A lysine at the end of a helix, with acidic residues close by on either side, marks this site on the stress responsive A/B barrel domain. The binder is an antibody Fv.

Target sequence: MIKHIVMWTLKEKAEGASKKENIAKMKAMLESLEDKIEEIKAFEVGVNYNDSKAAHDLLLYSEFEDKDALARYQVHPDHVKVAEFVRAVTEDRAVVDYQL

Starting design: VH: EVQLVQSGAEVKKPGSSVKVSCKASGGILIYYPISWVRQAPGQGLEWMGGIFLLLDDTNYAQKFQGRVTITADESTSTAYMELSSLRSEDTAVYYCARLFLTPSDKKGSWGQGTLVTVSS VL: NFMLTQPHSVSESPGKTVTISCTRSSGSIEKHKIYWYQQRPGSAPTTVIYRDDERASGVPDRFSGSIDSSSNSASLTISGLKTEDEADYYCQSRDFSLDALVFGGGTKLTVL

A model of the two together, with the target as the first chain:
Amino acid sequence: MIKHIVMWTLKEKAEGASKKENIAKMKAMLESLEDKIEEIKAFEVGVNYNDSKAAHDLLLYSEFEDKDALARYQVHPDHVKVAEFVRAVTEDRAVVDYQL
Amino acid sequence: EVQLVQSGAEVKKPGSSVKVSCKASGGILIYYPISWVRQAPGQGLEWMGGIFLLLDDTNYAQKFQGRVTITADESTSTAYMELSSLRSEDTAVYYCARLFLTPSDKKGSWGQGTLVTVSS
Amino acid sequence: NFMLTQPHSVSESPGKTVTISCTRSSGSIEKHKIYWYQQRPGSAPTTVIYRDDERASGVPDRFSGSIDSSSNSASLTISGLKTEDEADYYCQSRDFSLDALVFGGGTKLTVL
Repeated sequence: MIKHIVMWTLKEKAEGASKKENIAKMKAMLESLEDKIEEIKAFEVGVNYNDSKAAHDLLLYSEFEDKDALARYQVHPDHVKVAEFVRAVTEDRAVVDYQL
Repeated sequence: EVQLVQSGAEVKKPGSSVKVSCKASGGILIYYPISWVRQAPGQGLEWMGGIFLLLDDTNYAQKFQGRVTITADESTSTAYMELSSLRSEDTAVYYCARLFLTPSDKKGSWGQGTLVTVSS
Repeated sequence: NFMLTQPHSVSESPGKTVTISCTRSSGSIEKHKIYWYQQRPGSAPTTVIYRDDERASGVPDRFSGSIDSSSNSASLTISGLKTEDEADYYCQSRDFSLDALVFGGGTKLTVL
């Protein structure tokens, strides 16, 4: 089982909307992928509650059967659509991929 | 909790069309997939199609392809389902529903249903 | 393209346990998530089970979901049956190839 974990910070304004609005939109779009992409085995989107110096705004926790499944997820047409919006509204991105 | 409120019951003649509305109270539901499901008297649930405005995504069950049109209006937080070329077997209760559930919302929501009766 | 097959009806006495099956016709059920809905007469359905085995908010812990890979089936189990559990129950899964939802035919539960 592969764990794919991503954290983002969002721009204060982008795509005609505030950070707060874009967090809600981004969460909704990411969550919609679980029902569109067969390869997803677990999927959780978290909104940061604790405003600290190292804090990010939004987290994705996801699980995939293997590395090939993760690769198919990343090129899936629905993921590509969501990724376009994510790139437009985010400032920074950090990723950890691991296997237990 | 978001409520889905549908338009009232309709009586239609064969060959006509019906358009059922589904308004989300609270205004944010349109950012999630909205499904349309029907249930003929004494029968099971039948998925007709769905829409997700944020991704510009609309899909239809093969059975209804060509007869059903699903749209949504972000400004009024309202989804619509239009079924054309009505027949008596289209008599059913029509539901809008939020069926693609998430860890943060495992319950979803269903509209109250709209009875469409097709008779001559 | 697959079907979800449920028994047409099941019945059991108050206080007892009932199991409602949902069999997937093709493809492995363990690779696909199953949702369960309850529909009381005259009402819209409500969610009971989210993704195989998690209860929706407000659903009593006497409701549980499980998967049996050997029979390619999901099960909804209701223990300590109450008369208010009398309803129709539907399983549902996603057809990823058609981007569509598939419902089982439904099971009428009678509590005698």

Every structure and outcome here is computed by prediction, and none has experimental confirmation. Numbering is sequential along each chain and follows no antibody scheme. Binder residues are marked VH or VL, and unmarked residues belong to the target.

At the start, that lysine, Lys36, forms salt bridges with VH Asp57 and VL Asp99. Beside it, VL Arg51 pairs with Glu34 and VL Arg94 meets Asp35. VH Tyr31, VH Phe52, VH Leu54 and VH Leu55 cover a more hydrophobic surface around Ala28 and Met29. This design is the current lead until a mutant improves on it.

The first mutant changes VL aspartate 53 to asparagine and VL phenylalanine 96 to histidine. The aspartate has no stable contact, while the phenylalanine lies along Asp35 through Glu38. Relative to the current lead, the pair makes the predicted interaction stronger, and both mutations are kept. The histidine stays against Lys36 and Glu38 and hydrogen bonds to the Asp35 backbone. Bonds also appear from VL Lys33 to the Ile40 backbone and from VL Tyr35 to Asp35. A polar ring plausibly suits this charged stretch, though its share of the gain is not isolated.

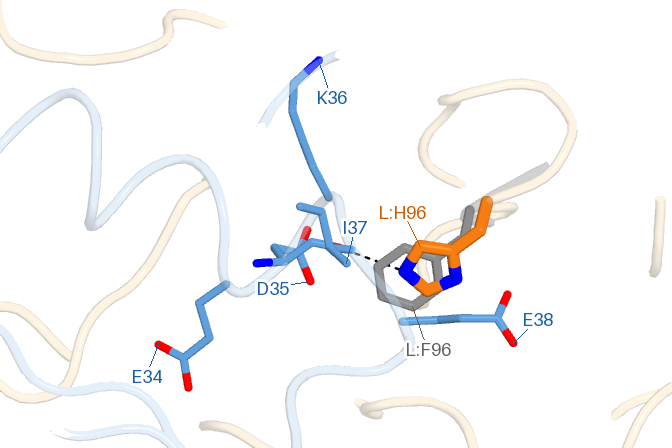
VL phenylalanine 96 to histidine, with the old side chain in gray, the new one in orange and target Glu34 through Glu38 in blue. Each close-up shows one of several predicted models, with close polar atoms joined by dashes; the description keeps to bonds found in a majority of the models.

The next mutant takes VH leucine 55 to valine, VL arginine 94 to serine, VL aspartate 99 to serine and VL leucine 101 to phenylalanine. The VH leucine rests on Met29, Lys81 and Val82, the arginine and aspartate pair with Asp35 and Lys36, and the VL leucine grazes Asp35. Once these mutations are made, the binder is expected to grip far more loosely than the current lead, so they are dropped. The valine reaches only Met29, and the new VL residues make no lasting contact. The lost salt bridges are the likeliest cost.

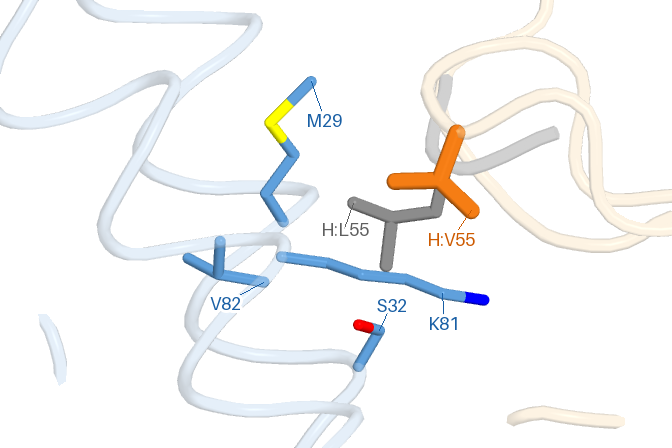
VH leucine 55 to valine, with target Met29, Ser32, Lys81 and Val82.

VH phenylalanine 52 to lysine comes with VL tyrosine 35 to leucine, VL arginine 94 to serine and VL aspartate 99 to glutamate. The phenylalanine covers Ala28, Met29 and Ser32, the tyrosine and arginine engage Asp35, and the aspartate pairs with Lys36. After these mutations, the modelled hold is far looser than that of the current lead, which stays. The pose shifts, the mutated VL positions disengage, and the new lysine sits against Lys36. Repulsion probably compounds the lost bonds, and glutamate does not preserve the salt bridge here despite its charge.

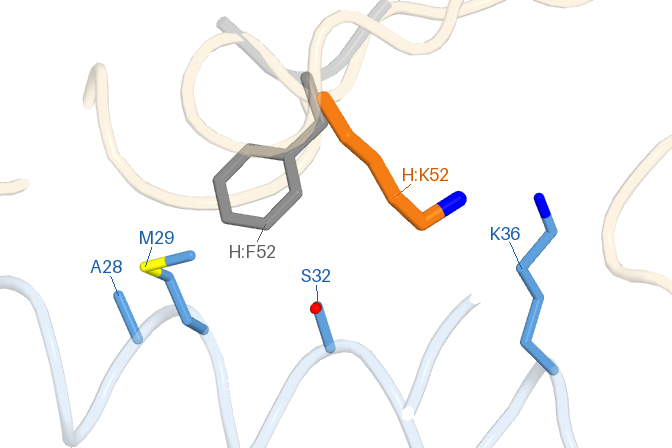
VH phenylalanine 52 to lysine, with target Ala28, Met29, Ser32 and Lys36.

Another mutant combines VH phenylalanine 52 to tyrosine, VH leucine 54 to valine, VH proline 103 to arginine and VL arginine 51 to lysine. The phenylalanine and leucine cover the helix between Lys25 and Ser32, the proline brushes Glu34 and Phe43, and the arginine pairs with Glu34. Relative to the current lead, the computed interaction is neither stronger nor weaker, and nothing is adopted. The tyrosine hydrogen bonds to Ser32, the new arginine pairs with Glu44 and the lysine keeps the Glu34 bridge, while the valine loses Lys25. Polar gains may offset thinner packing.

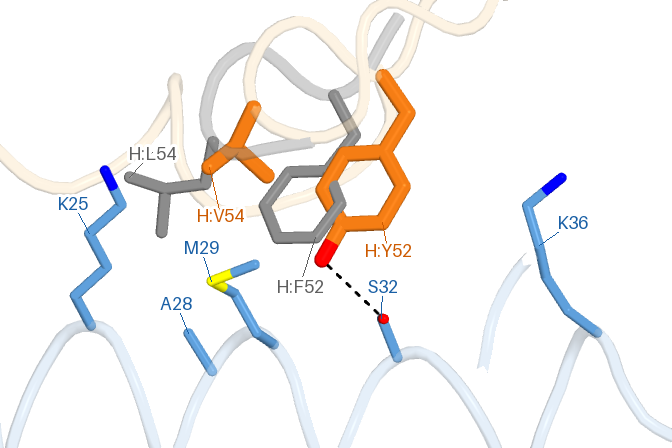
VH phenylalanine 52 to tyrosine and VH leucine 54 to valine, with target Lys25, Ala28, Met29, Ser32 and Lys36.

VH phenylalanine 100 to proline, alone, replaces a ring that leans on Lys36. Once it is made, the binder is predicted to grip more tightly than the current lead, and the mutation is carried forward. The proline has no stable contact itself, but VH Leu101 now meets Asp35, VH Pro103 meets Glu31 and VL His96 meets Ile37, while packing at Ala28 is lost. Proline restricts the backbone, so it may shape the third VH loop to present its neighbours better.

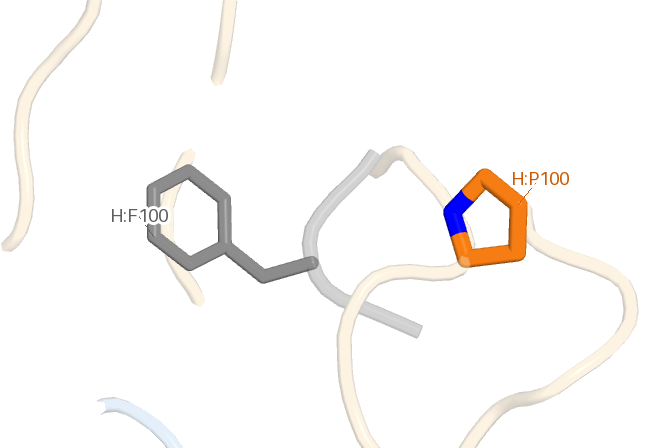
VH phenylalanine 100 to proline, with the old binder laid onto the new pose.

VH aspartate 57 to arginine and VL arginine 51 to glutamine replace salt bridge partners of Lys36 and Glu34, respectively. After both, the binder is expected to hold on far more loosely than the current lead, and neither is kept. The new arginine pairs with Asp78 but lies near Lys36 and Lys81, and the glutamine offers Glu34 only a hydrogen bond. A positive charge between lysines probably costs more than Asp78 repays, though either mutation could contribute.

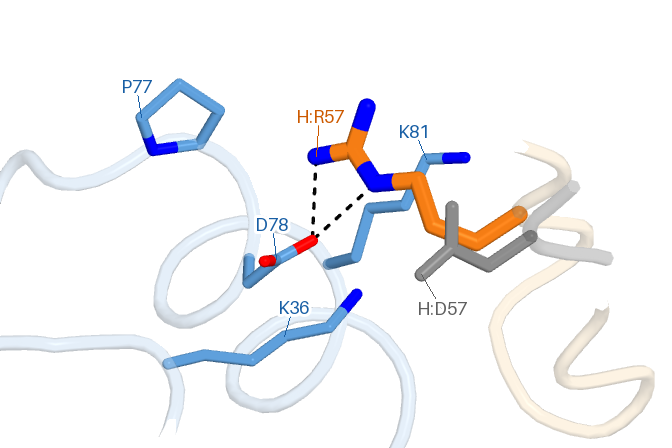
VH aspartate 57 to arginine, with target Lys36, Pro77, Asp78 and Lys81.

Next come VH tyrosine 31 to valine, VH aspartate 57 to lysine, VH leucine 101 to valine and VL arginine 51 to alanine. The tyrosine lies on Ala24 and Lys25, and the others meet Lys36, Asp35 and Glu34 in turn. Relative to the current lead, this set makes the predicted interaction far weaker and is discarded. The lysine pairs with Asp78 but faces Lys36, the valines make little or no contact, and the alanine leaves Glu34. Charge reversal and shortened side chains are both plausible causes.

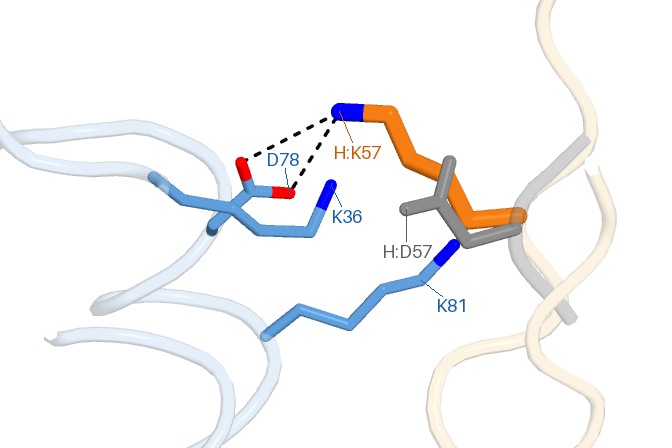
VH aspartate 57 to lysine, with target Lys36, Asp78 and Lys81.

VH serine 104 to glycine joins VL arginine 94 to tyrosine, VL histidine 96 to tyrosine and VL aspartate 99 to asparagine. The serine bonds to Glu31, the arginine and histidine to Asp35, and the aspartate to Lys36. With these made, the modelled grip is far looser than that of the current lead, which stands. Both tyrosines touch Lys36 without bonding to Asp35, the asparagine only skims Lys36, and the glycine loses Glu31. Aromatic bulk seems a poor substitute for this polar network.

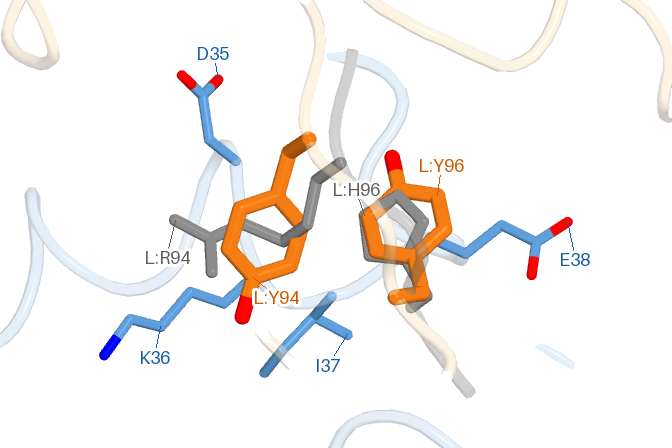
VL histidine 96 to tyrosine and VL arginine 94 to tyrosine, with target Asp35 through Glu38.

A further mutant carries VH tyrosine 31 to phenylalanine, VH proline 103 to arginine, VL tyrosine 35 to phenylalanine and VL aspartate 99 to threonine. The VH tyrosine touches Ala24 and Lys25, and the others engage Glu31, Asp35 and Lys36 in turn. After these mutations, the predicted hold is far looser than the current lead's, and all are dropped. The binder cannot be placed reliably, so its contacts are unknown. Removing a charged partner of Lys36 is one possible cause.

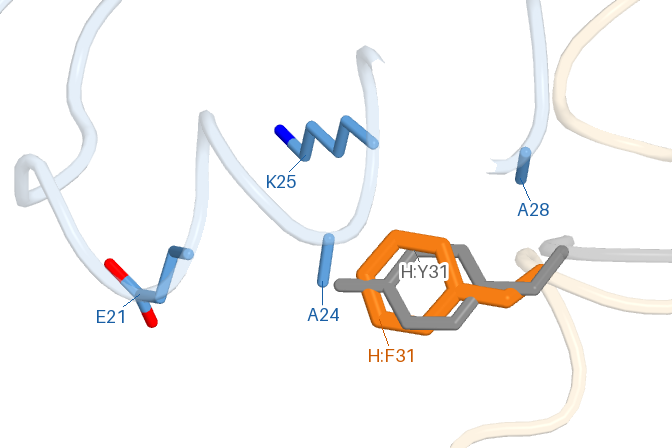
VH tyrosine 31 to phenylalanine, with target Glu21, Ala24, Lys25 and Ala28.

VL histidine 96 to phenylalanine and VL aspartate 99 to serine alter residues bonded to the Asp35 backbone and to Lys36. Relative to the current lead, they make the computed interaction far weaker, and neither is retained. The phenylalanine spans Asp35 through Glu38 without the hydrogen bond, and the serine disengages. VL Lys33 and VL Tyr35 lose the bonds that arrived with the histidine, suggesting that it supports its neighbours, although the missing salt bridge may matter as much or more.

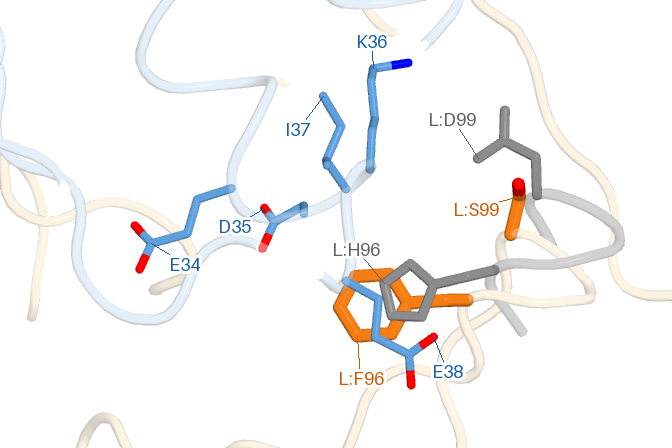
VL histidine 96 to phenylalanine and VL aspartate 99 to serine, with target Glu34 through Glu38.

VL serine 28 to proline changes a loop residue with no regular target contact. Once it is made, the binder is expected to grip about as tightly as the current lead, which is retained. The proline also stays clear of the target, which probably explains the tolerance.

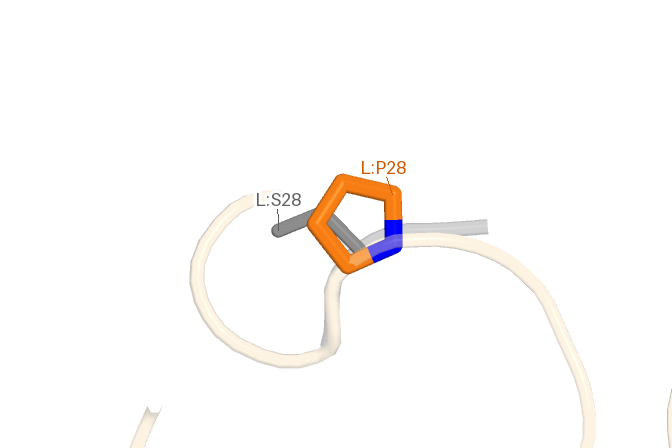
VL serine 28 to proline, with no target residue near enough to be drawn.

VH tyrosine 31 to glutamine and VL aspartate 99 to tryptophan replace the ring on Ala24 and Lys25 and a partner of Lys36. After both, the binder is predicted to hold on far more loosely than the current lead, and they are set aside. No trustworthy pose emerges, so contacts cannot explain the result. On chemistry alone, tryptophan adds bulk and cannot form the aspartate's salt bridge.

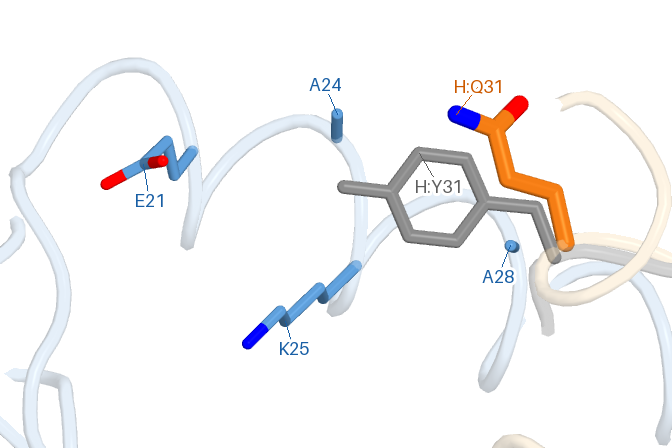
VH tyrosine 31 to glutamine, with target Glu21, Ala24, Lys25 and Ala28.

The following mutant has VH phenylalanine 52 to tyrosine, VH aspartate 56 to tryptophan, VL glutamate 30 to serine and VL histidine 96 to glycine. The phenylalanine rests on Ser32, the acids brush Lys81 and Lys41, and the histidine engages Asp35 through Glu38. Relative to the current lead, the modelled interaction is far weaker, and the mutant is dropped. The tyrosine keeps Ser32 and bonds to the Ala28 backbone, the tryptophan grazes Lys81, and the serine and glycine lose contact. Since this tyrosine was tolerated earlier, removal of the histidine is the stronger suspect.

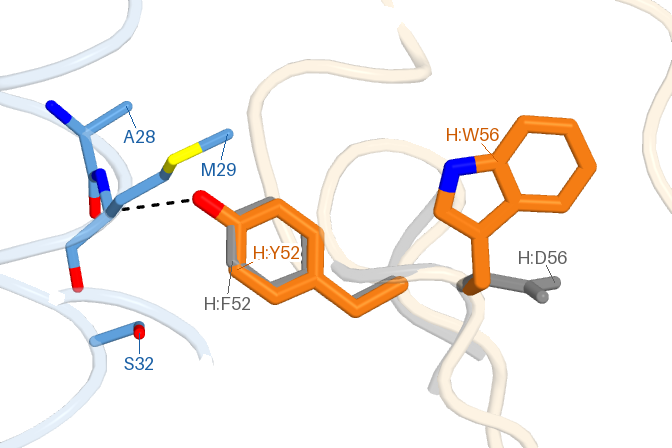
VH phenylalanine 52 to tyrosine and VH aspartate 56 to tryptophan, with target Ala28, Met29 and Ser32.

VL aspartate 52 to asparagine neutralizes a residue with no settled target contact. With it made, the predicted grip is about as tight as the current lead's, and it is not adopted here. The asparagine likewise has no partner, and a new contact between VL Lys33 and Glu34 apparently adds little.

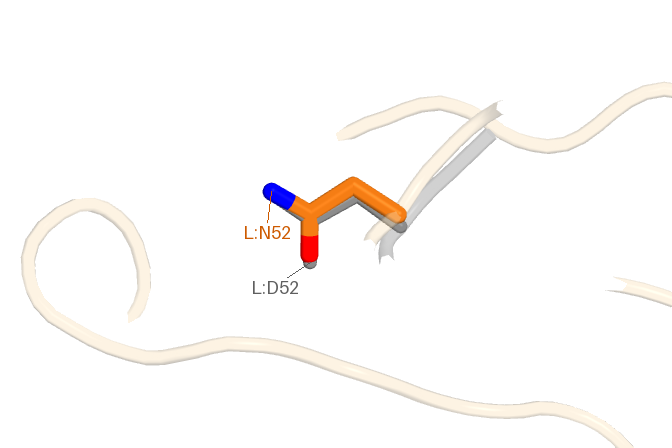
VL aspartate 52 to asparagine, with no target residue near enough to be drawn.

VH isoleucine 28 to proline, VH leucine 53 to glutamine, VH leucine 55 to alanine and VL isoleucine 34 to valine come together. Only VH Leu55 engages the target, at Met29, Lys81 and Val82. After these mutations, the binder is expected to hold on about as tightly as the current lead, which stays. The alanine merely skims Met29 and Lys81, but VH Asp56 gains a backbone hydrogen bond to Lys81 and VH Phe52 regains Ala28. The leucine's bulk appears dispensable, perhaps because neighbours compensate.

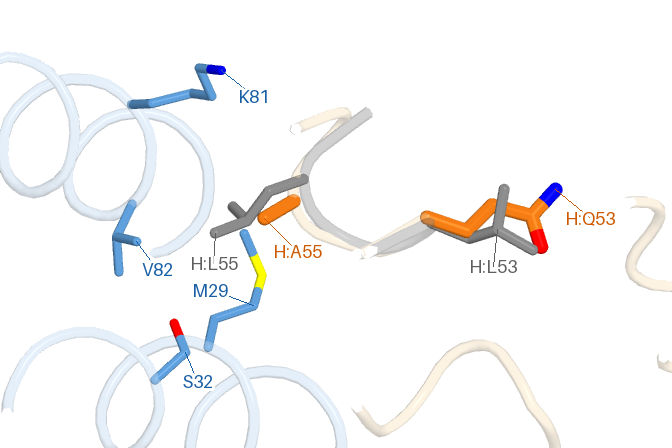
VH leucine 55 to alanine and VH leucine 53 to glutamine, with target Met29, Ser32, Lys81 and Val82.

Another mutant brings VH proline 33 to threonine, VH threonine 102 to arginine, VL aspartate 52 to asparagine and VL glutamate 54 to glutamine. Of these, only VH Thr102 touches the target, at Glu31. Relative to the current lead, the set makes the predicted interaction stronger, and all four are carried forward. The arginine lies across Glu31 and Ser32 without a salt bridge, while the other three remain out of contact. VH Tyr31 and VH Phe52 regain Ala28, and VH Pro103 reaches Glu34. Wider packing and a more positive binder may suit this acidic helix, but no single mutation can take the credit.

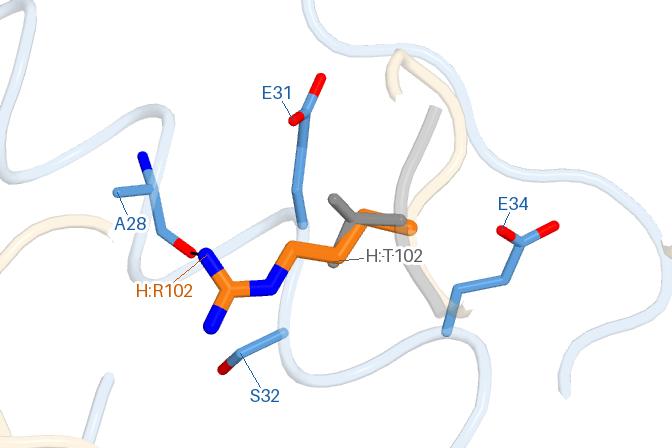
VH threonine 102 to arginine, with target Ala28, Glu31, Ser32 and Glu34.

VH leucine 55 to asparagine accompanies VH leucine 101 to tyrosine. The first leucine covers Met29, Lys81 and Val82, and the second meets Asp35. Once both are made, the binder is predicted to grip more loosely than the current lead, and neither is kept. The asparagine retains only Lys81, the tyrosine stays on Asp35, and nearby VH residues lose contacts with Ala28, Ser32 and Glu34. Given that alanine was tolerated at VH position 55, a polar amide near Met29 or a bulky ring disturbing the third VH loop seems likelier than lost size alone.

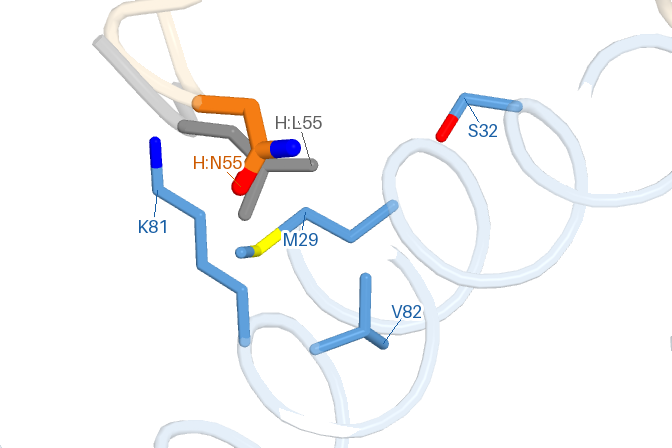
VH leucine 55 to asparagine, with target Met29, Ser32, Lys81 and Val82.

The best design overall carries VH proline 33 to threonine, VH phenylalanine 100 to proline, VH threonine 102 to arginine, VL aspartates 52 and 53 to asparagine, VL glutamate 54 to glutamine and VL phenylalanine 96 to histidine. Its predicted binding is far stronger than the starting design's, and its interface is modelled with confidence.

Final design: VH: EVQLVQSGAEVKKPGSSVKVSCKASGGILIYYTISWVRQAPGQGLEWMGGIFLLLDDTNYAQKFQGRVTITADESTSTAYMELSSLRSEDTAVYYCARLPLRPSDKKGSWGQGTLVTVSS VL: NFMLTQPHSVSESPGKTVTISCTRSSGSIEKHKIYWYQQRPGSAPTTVIYRNNQRASGVPDRFSGSIDSSSNSASLTISGLKTEDEADYYCQSRDHSLDALVFGGGTKLTVL

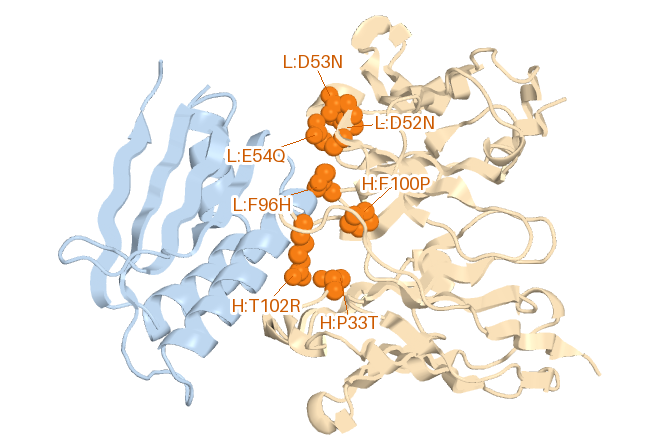
The whole final complex, with the target in pale blue, the binder in pale orange and side chains that differ from the start as orange spheres.

The predictions favor a binder that matches the charges from Glu34 to Lys36. That means aspartates at VH 57 and VL 99 for Lys36, arginine at VL 94 for Asp35, and arginine or perhaps lysine at VL 51 for Glu34. Around these they favor hydrogen bond donors, with VL His96 and VL Lys33 reaching the target backbone, VL Tyr35 reaching Asp35 and VH Ser104 reaching Glu31. Proline at VH 100 is the only gain isolated by a single mutation, and the best design follows it with leucine, arginine and proline against the acidic helix. Aromatic rings at VH 31 and VH 52 and nonpolar side chains at VH 54 and VH 55 cover the Ala28 and Met29 surface, where size seems more negotiable.

The predictions disfavor a positive charge at VH 52 or VH 57, next to Lys36, and the replacement of VL Arg94, VL His96 or VL Asp99. Every mutant with such a change is computed to bind far more weakly, although each also carries other mutations, so the individual costs remain inferred.